# Interface mutations in an antibody Fv designed against a YggU-like protein

The target is a YggU-like protein from the fungus Apiospora, or possibly one domain of it.

Target sequence: MATRTPLPALSLVRGKSNAPSSLHIRCHVKPGADKVREGILAVSDAAVELCVAAAPRNGESNKAVVQVLSHALQIPKMHLRIVRGLKSRDKTIELSSRLLQTTDEAKLQDAISAIRKRLKDESDP

Starting antibody Fv: VH: QVQLVQSGAEVKKPGASVKVSCKAFGYTFTDHLIHWVRQAPGQGLEWVGWIDPENGRTNYAQKFQGRVTMTRDTSISTAYMELSRLRSDDTAVYYCAREDESSPSLDIWGQGTMVTVSS VL: DIQMTQSPSSVSASVGDRVTIACRASESILFALNWYQQRPGKAPQLLIYAADKLHSGVPSRFSGSGSGTDFTLTINSLQPEDFATYYCQQDLRYPFTFGGGTKLEIK

Folding the sequences together gives this model.
Amino acid sequence: MATRTPLPALSLVRGKSNAPSSLHIRCHVKPGADKVREGILAVSDAAVELCVAAAPRNGESNKAVVQVLSHALQIPKMHLRIVRGLKSRDKTIELSSRLLQTTDEAKLQDAISAIRKRLKDESDP
Amino acid sequence: QVQLVQSGAEVKKPGASVKVSCKAFGYTFTDHLIHWVRQAPGQGLEWVGWIDPENGRTNYAQKFQGRVTMTRDTSISTAYMELSRLRSDDTAVYYCAREDESSPSLDIWGQGTMVTVSS
Amino acid sequence: DIQMTQSPSSVSASVGDRVTIACRASESILFALNWYQQRPGKAPQLLIYAADKLHSGVPSRFSGSGSGTDFTLTINSLQPEDFATYYCQQDLRYPFTFGGGTKLEIK
């Protein structure tokens, strides 16, 4: 068997049975940073690396992650939610369930490409 | 009962500034973003930006960056939008609008404030 | 920026008619599409959010459909109060952008 390919930072995840596909953003979170340094640090093949000022507890870091992504992507934060890693530095963010009801994979791939480009453009040089 | 009430019409000369107020009634002011949207006479709608009344954070459309300042006073449940270095094409009705709690749609609108910029 | 194009720019119809209004986005906005009604001299009012969800208090004769780039507002059995201008608006990402509007006039 060939080596297992790591999951990409951004991916289309197919739903079970009749559920629509969803868009996932895999993040590595560095908590406890200065407020002025909050933001996207880098975009690797496997993860979006980001900094937040909030302490890593009781949803404070989760709010900050969503705010950083919302600002970087210029997407209303209500389109974003954490679906994995609520208590972990490794979090998966999904576009809102209201936006996951699409059957047009080409349009979704266009959105993925735009999001990846935007995140890379917002990262620290 | 839930409503946004804006300040009255303004007439300004080019180069001046205008500050429009938007007072919220019937809901918790800090729970919803306040957006500003303008409409030139006979034209469509143009998004200016938003303010988060909870913390004062803002997001401005690039077209207005550097000329618009949005503020709020939580003690009187009022948001403000100030537009500087006015020019004739800033003539418009300026609306404040509340973002819904469950989607980024704009569910409550103020009555609008006409701002006329003429020499 | 995501451009929103509405058609037609105006439509004449009679009370009781069924009317459809189209809205097209320059790129996929998934289901992030809102419809507003603006009566003459009044502020816009939210009708439909998330493409097909009826805002509280809006009559059931209004409905929305579509996803991705192509969206439709349908008004069944027009009433006198429905003669207004209708705007679509995307809220997928900033800046929020509106269609040019469709003026619905009495025939």

The site is largely helical, with adjoining loops, and centres on target residues Q74 to H79 and R98 to Q101. Numbering is sequential along each chain and follows no antibody scheme. All structures, and all effects on binding, are computed rather than measured. Each trial mutates the best design so far, called the baseline, and is compared with it.

Trial 1. The binder with heavy-chain S102E is predicted to roughly match the baseline, which is retained. Serine and glutamate at this CDR-H3 position both merely graze target M78, so the added length and charge probably have little to act on.

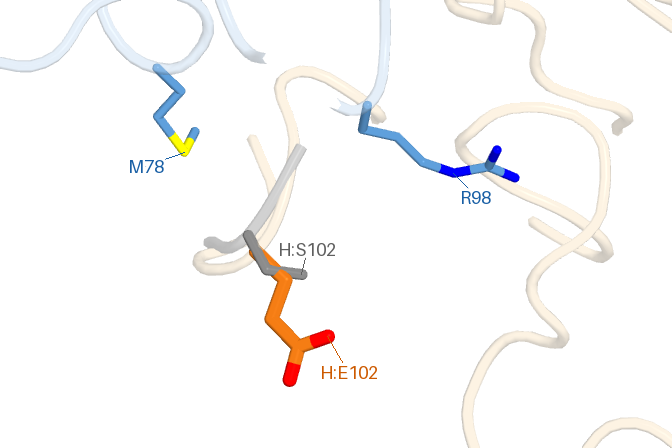
Heavy-chain S102E near target M78 and R98, with the old side chain gray, the new one orange and target residues blue. Throughout, dashed lines are the polar contacts of just the one model drawn; the discussion ignores those that don't recur across predictions.

Trial 2. Light-chain L92P yields a binder expected to grip the target far less firmly than the baseline. The CDR-L3 leucine only brushes target I75, P76, H79 and L99, yet the variant cannot be placed reliably. Proline restricts the backbone and may distort a loop whose neighbouring residues engage the target.

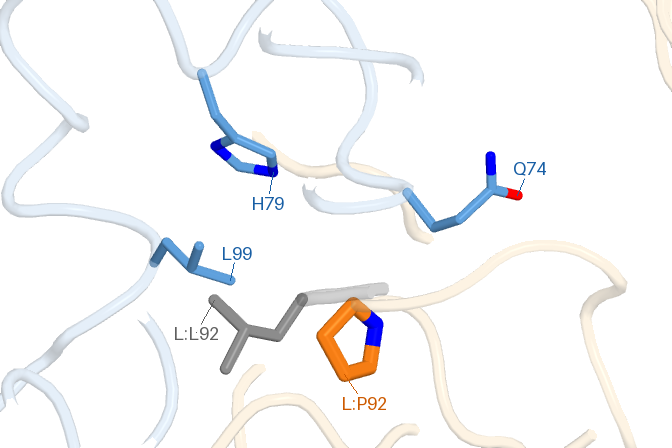
Light-chain L92P with target Q74, H79 and L99.

Trial 3. Were the binder to take on heavy-chain N59S + P104N, the predicted result would be a large loss of binding. In the baseline, the CDR-H2 asparagine hydrogen-bonds to target Q74, and the CDR-H3 proline rests against target P76, M78 and H79. The variant has no dependable binding mode, and either mutation could be responsible.

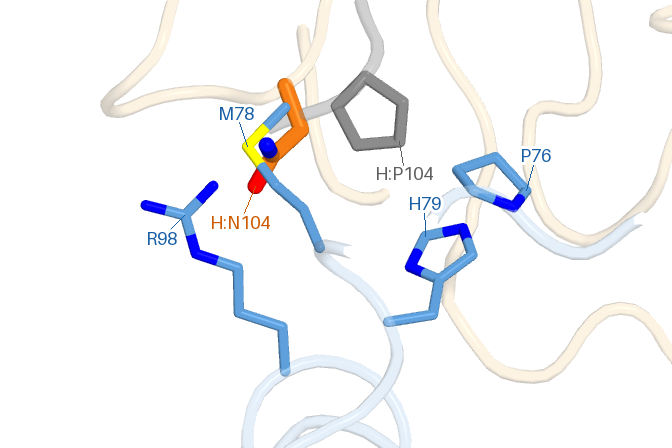
Heavy-chain P104N, overlaid on the baseline pose, with target P76, M78, H79 and R98.

Trial 4. The binder with heavy-chain S103P falls far short of the baseline in computed binding. The serine scarcely reaches target M78, so lost contact is unlikely to explain why no convincing complex emerges. A proline directly before heavy-chain P104 may instead reshape CDR-H3.

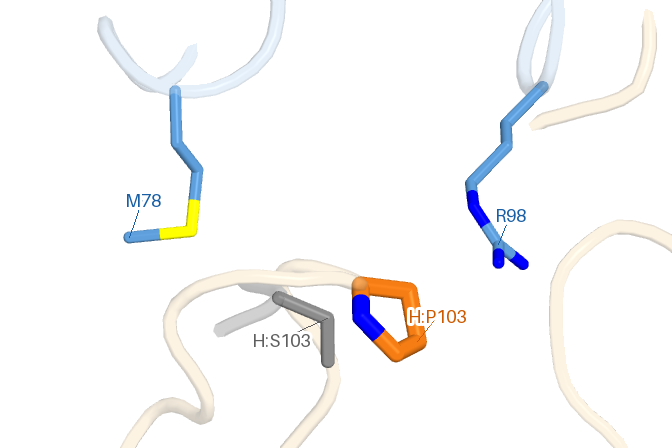
Heavy-chain S103P beside target M78 and R98.

Trial 5. Light-chain Y94L gives a much weaker predicted hold on the target. The CDR-L3 tyrosine lies against target Q74 and P76, and its backbone hydrogen-bonds to that of Q74. With leucine, the binder's placement becomes uncertain, suggesting that a branched aliphatic group cannot replace the broad, flat ring.

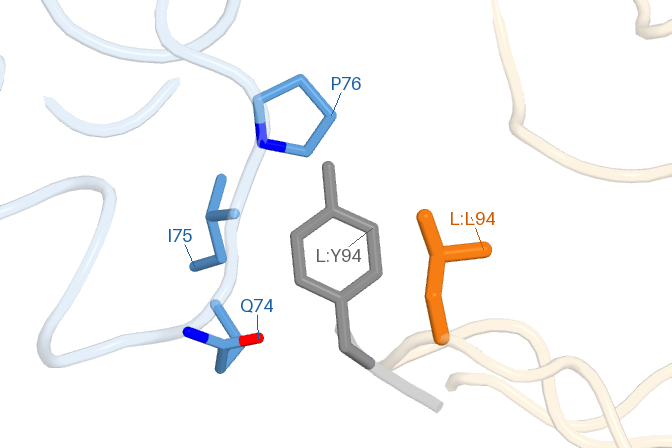
Light-chain Y94L with target Q74, I75 and P76.

Trial 6. Adopting heavy-chain N59H + light-chain Y94M would bring a large loss of modelled binding. Both original residues engage target Q74, and no reliable complex is found once they are replaced. The result fits a need for the tyrosine ring, although the histidine may also contribute.

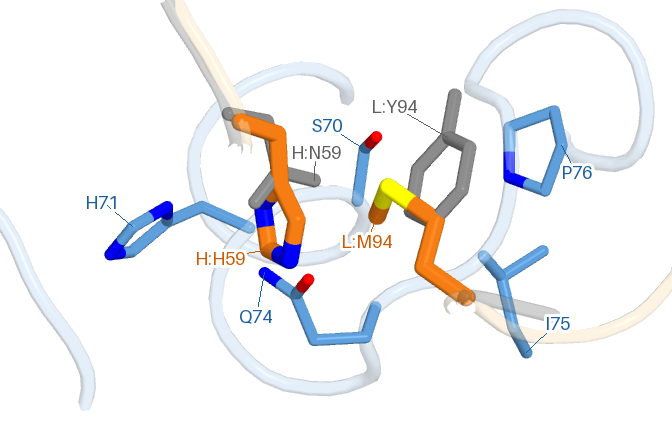
Heavy-chain N59H + light-chain Y94M, overlaid on the baseline pose, with target S70, H71, Q74, I75 and P76.

Trial 7. The binder with heavy-chain P104H is predicted to underperform the baseline by a wide margin. Proline fits a compact ring against target P76, M78 and H79 while stiffening CDR-H3. The larger, more polar histidine plausibly does neither, and the variant's position on the target is unresolved.

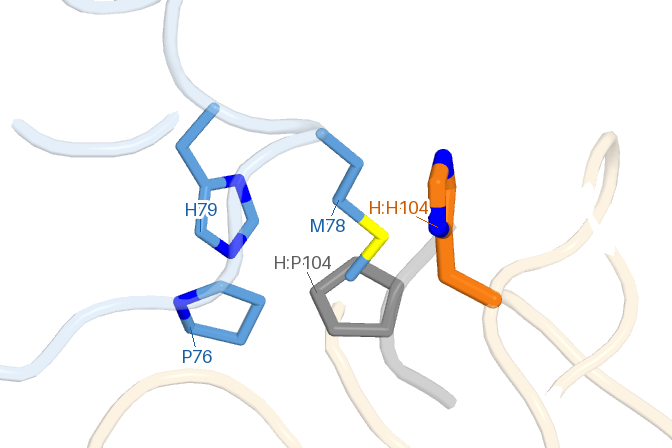
Heavy-chain P104H with target P76, M78 and H79.

Trial 8. Heavy-chain S103R yields a binder expected to grip about as firmly as the baseline, which stays unchanged. Arginine, like serine, makes only glancing contact with target M78. Tolerance of so large a residue suggests that proline's cost here arises from the backbone.

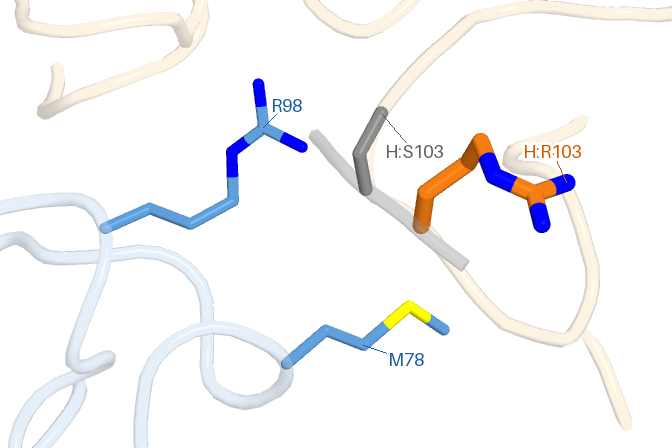
Heavy-chain S103R near target M78 and R98.

Trial 9. Were the binder to take on heavy-chain D100A, predicted binding would improve, and this variant becomes the baseline. Both residues barely reach target M78, so direct contacts do not explain the gain. Removing a charge beside heavy-chain E99 might favour the bound shape of CDR-H3, but this is conjecture.

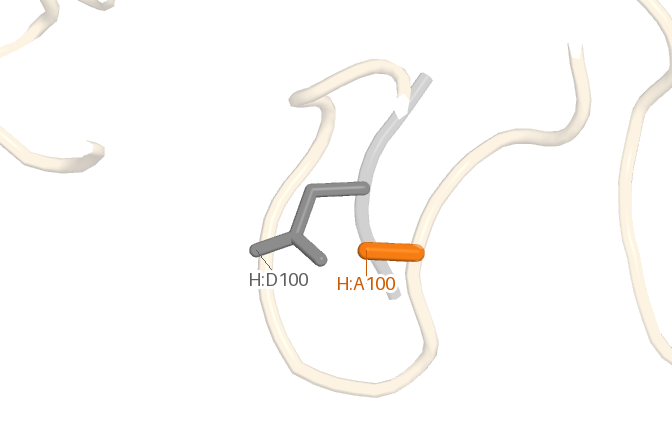
Heavy-chain D100A, with no target residue close enough to be drawn.

Trial 10. The binder with heavy-chain D52N underperforms the baseline in predicted binding. The CDR-H2 aspartate forms a salt bridge with target K77, which the neutral asparagine only brushes. Heavy-chain R57 also loses its salt bridge to target E38, while light-chain R93 gains packing against target I75. The lost charge pairing probably outweighs that gain.

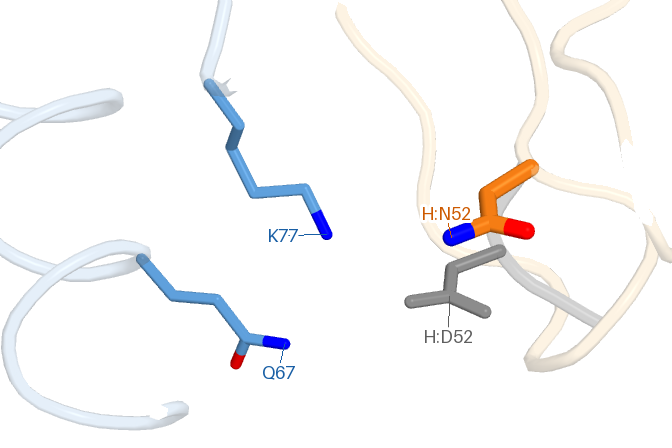
Heavy-chain D52N with target Q67 and K77.

Trial 11. Light-chain R93K + F96L produces a binder computed to hold the target less firmly. Lysine skims target Q74, I75 and P76 as arginine does, whereas leucine gives up the phenylalanine's packing against P76. The salt bridge from light-chain D52 to target R98 also disappears. The missing ring is a plausible cause, though neither mutation is tested alone.

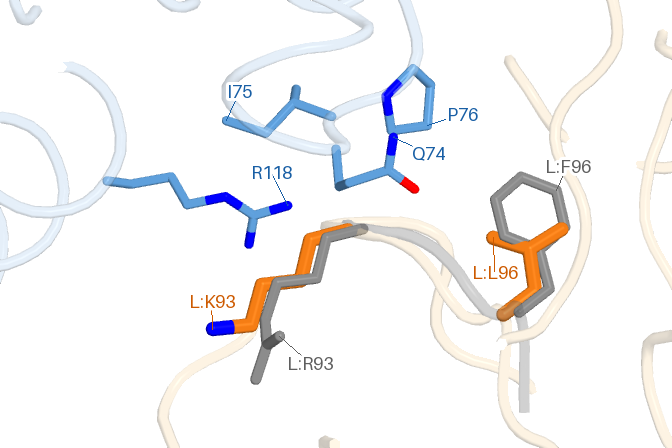
Light-chain R93K + F96L with target Q74, I75, P76 and R118.

Trial 12. With heavy-chain D52T + N55Y, the expected result is a large loss of binding. Threonine removes the charge that pairs with target K77, and tyrosine adds bulk where asparagine lightly touches target Q67. No trustworthy complex is obtained, and the two effects cannot be separated.

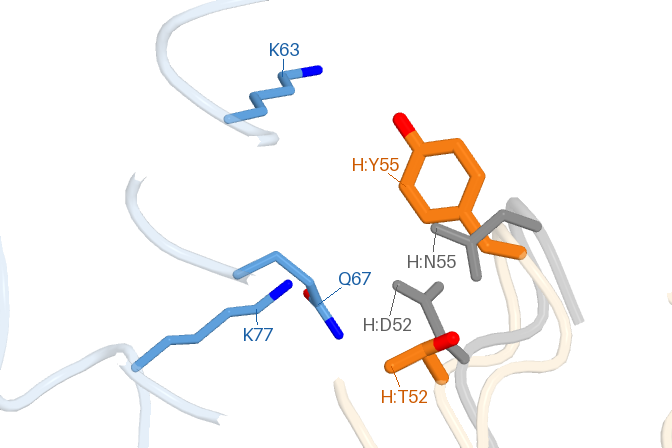
Heavy-chain D52T + N55Y with target K63, Q67 and K77.

Trial 13. The binder with light-chain F31M + R93Y is predicted to outbind the baseline by a wide margin, and replaces it. In CDR-L1, phenylalanine lies against target R98 and Q101, whereas methionine contacts L99 and Q101 and forms a backbone-to-backbone hydrogen bond with L99. In CDR-L3, arginine's marginal contacts give way to tyrosine packing against target I75 and R118. Light-chain L30 also gains contact with target A111. Closer packing appears to outweigh the loss of salt bridges from heavy-chain D52, heavy-chain R57 and light-chain D52 to target K77, E38 and R98, respectively. The credit belongs to the mutations as a pair.

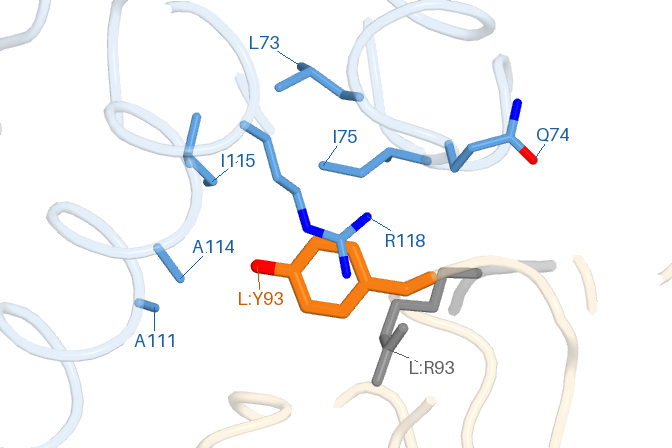
Light-chain R93Y among target L73, Q74, I75, A111, A114, I115 and R118.

Trial 14. Light-chain D91G yields a binder with a far weaker modelled grip than the new baseline. The CDR-L3 aspartate hydrogen-bonds to target H79 through both backbone and side chain, and glycine keeps only the backbone bond. Heavy-chain P104 also loses its packing against target M78. The missing carboxylate and a looser loop may both matter.

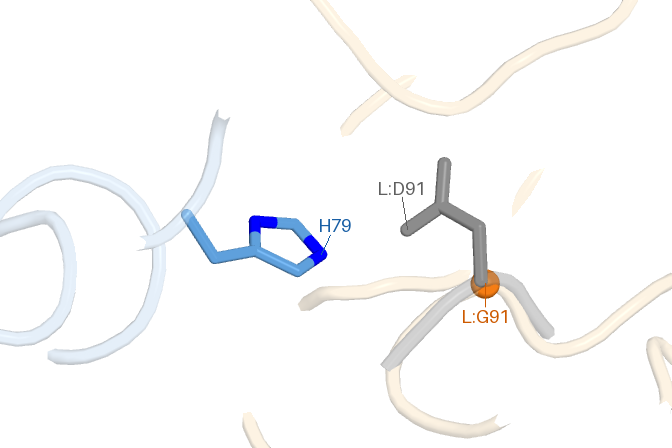
Light-chain D91G beside target H79.

Trial 15. Were the binder to acquire heavy-chain R57V + light-chain D91S, predicted binding would fall sharply. Valine removes a positive charge near target K35, but also forfeits arginine's packing against target Q67. Serine, like glycine, retains only the backbone bond to target H79. This again points to the aspartate side chain, although the valine may share the cost.

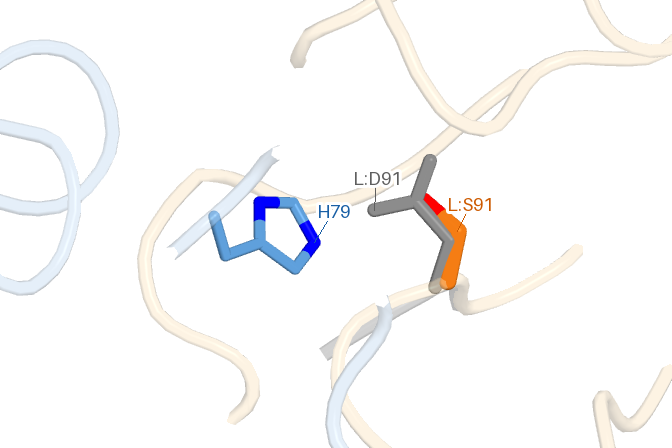
Light-chain D91S beside target H79.

Trial 16. The binder with light-chain L92W is computed to bind less well than the baseline. Tryptophan presses against target I75, H79, L95 and L99, where leucine makes only light contacts. The added packing leaves the loss unexplained, though the bulky ring may strain the surrounding fit.

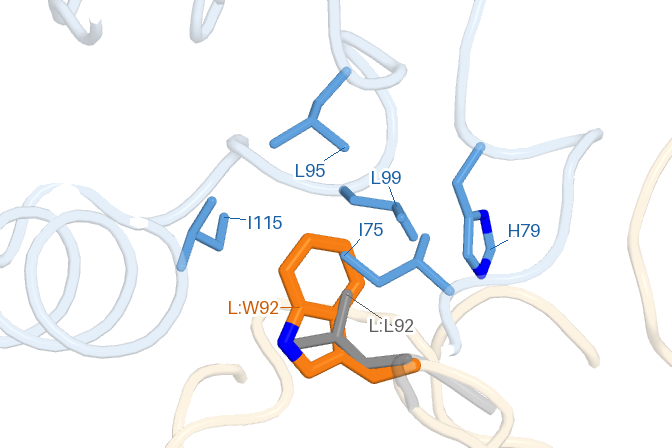
Light-chain L92W with target I75, H79, L95, L99 and I115.

Trial 17. Heavy-chain P104H, applied to the current baseline, yields a binder expected to grip far less firmly. The proline still sits against target P76, M78 and H79, and histidine again leaves no reliable complex. The light-chain changes apparently do not compensate for its removal.

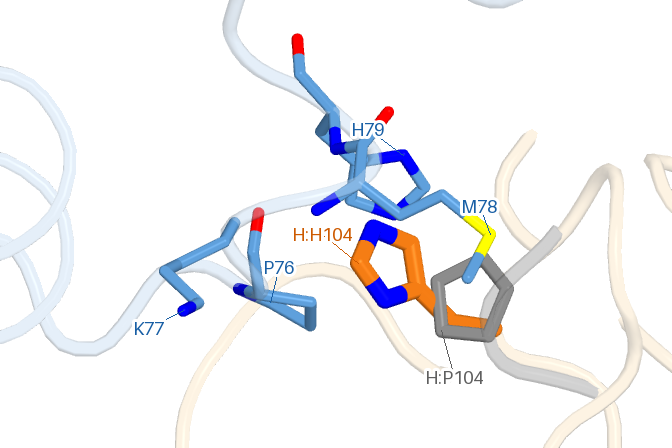
Heavy-chain P104H, overlaid on the baseline pose, with target P76, K77, M78 and H79.

The best design overall is that of trial 13, which carries heavy-chain D100A + light-chain F31M + light-chain R93Y. It is predicted to bind far better than the starting design, and its interface is modelled with confidence.

Final sequence: VH: QVQLVQSGAEVKKPGASVKVSCKAFGYTFTDHLIHWVRQAPGQGLEWVGWIDPENGRTNYAQKFQGRVTMTRDTSISTAYMELSRLRSDDTAVYYCAREAESSPSLDIWGQGTMVTVSS VL: DIQMTQSPSSVSASVGDRVTIACRASESILMALNWYQQRPGKAPQLLIYAADKLHSGVPSRFSGSGSGTDFTLTINSLQPEDFATYYCQQDLYYPFTFGGGTKLEIK

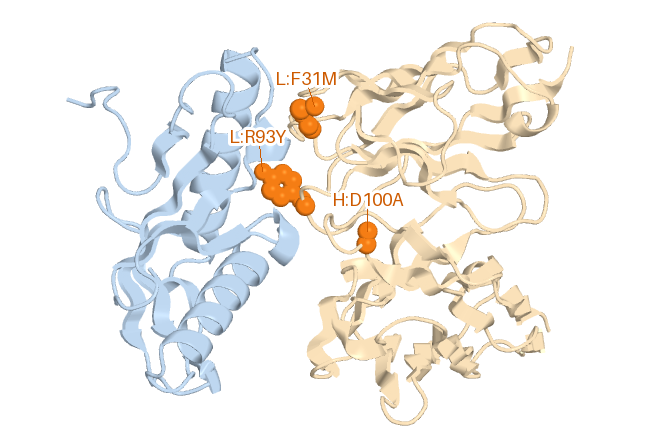
The final complex, with the target pale blue, the binder pale orange and side chains that differ from the start as orange spheres.

The predictions favour a binder that surrounds target Q74 to H79 with rings and well-placed polar groups. Heavy-chain P104 and the aromatic light-chain Y94 and F96 converge on target P76, while light-chain D91 hydrogen-bonds to target H79 and heavy-chain N59 to target Q74. Single mutations support the proline, tyrosine and aspartate, whereas the phenylalanine and asparagine are tested only in combination.

Around this core, the predictions favour light-chain M31 and Y93 together, packing against target L99, Q101, I75 and R118, and alanine over aspartate at heavy-chain position 100. Aspartate is preferred at heavy-chain position 52, although its salt bridge is absent from the final complex. Heavy-chain positions 102 and 103 tolerate glutamate and arginine, respectively, without clear benefit. The predictions disfavour proline at light-chain position 92 or heavy-chain position 103, tryptophan at light-chain position 92, loss of the carboxylate facing target H79, and replacement of the rings around target P76.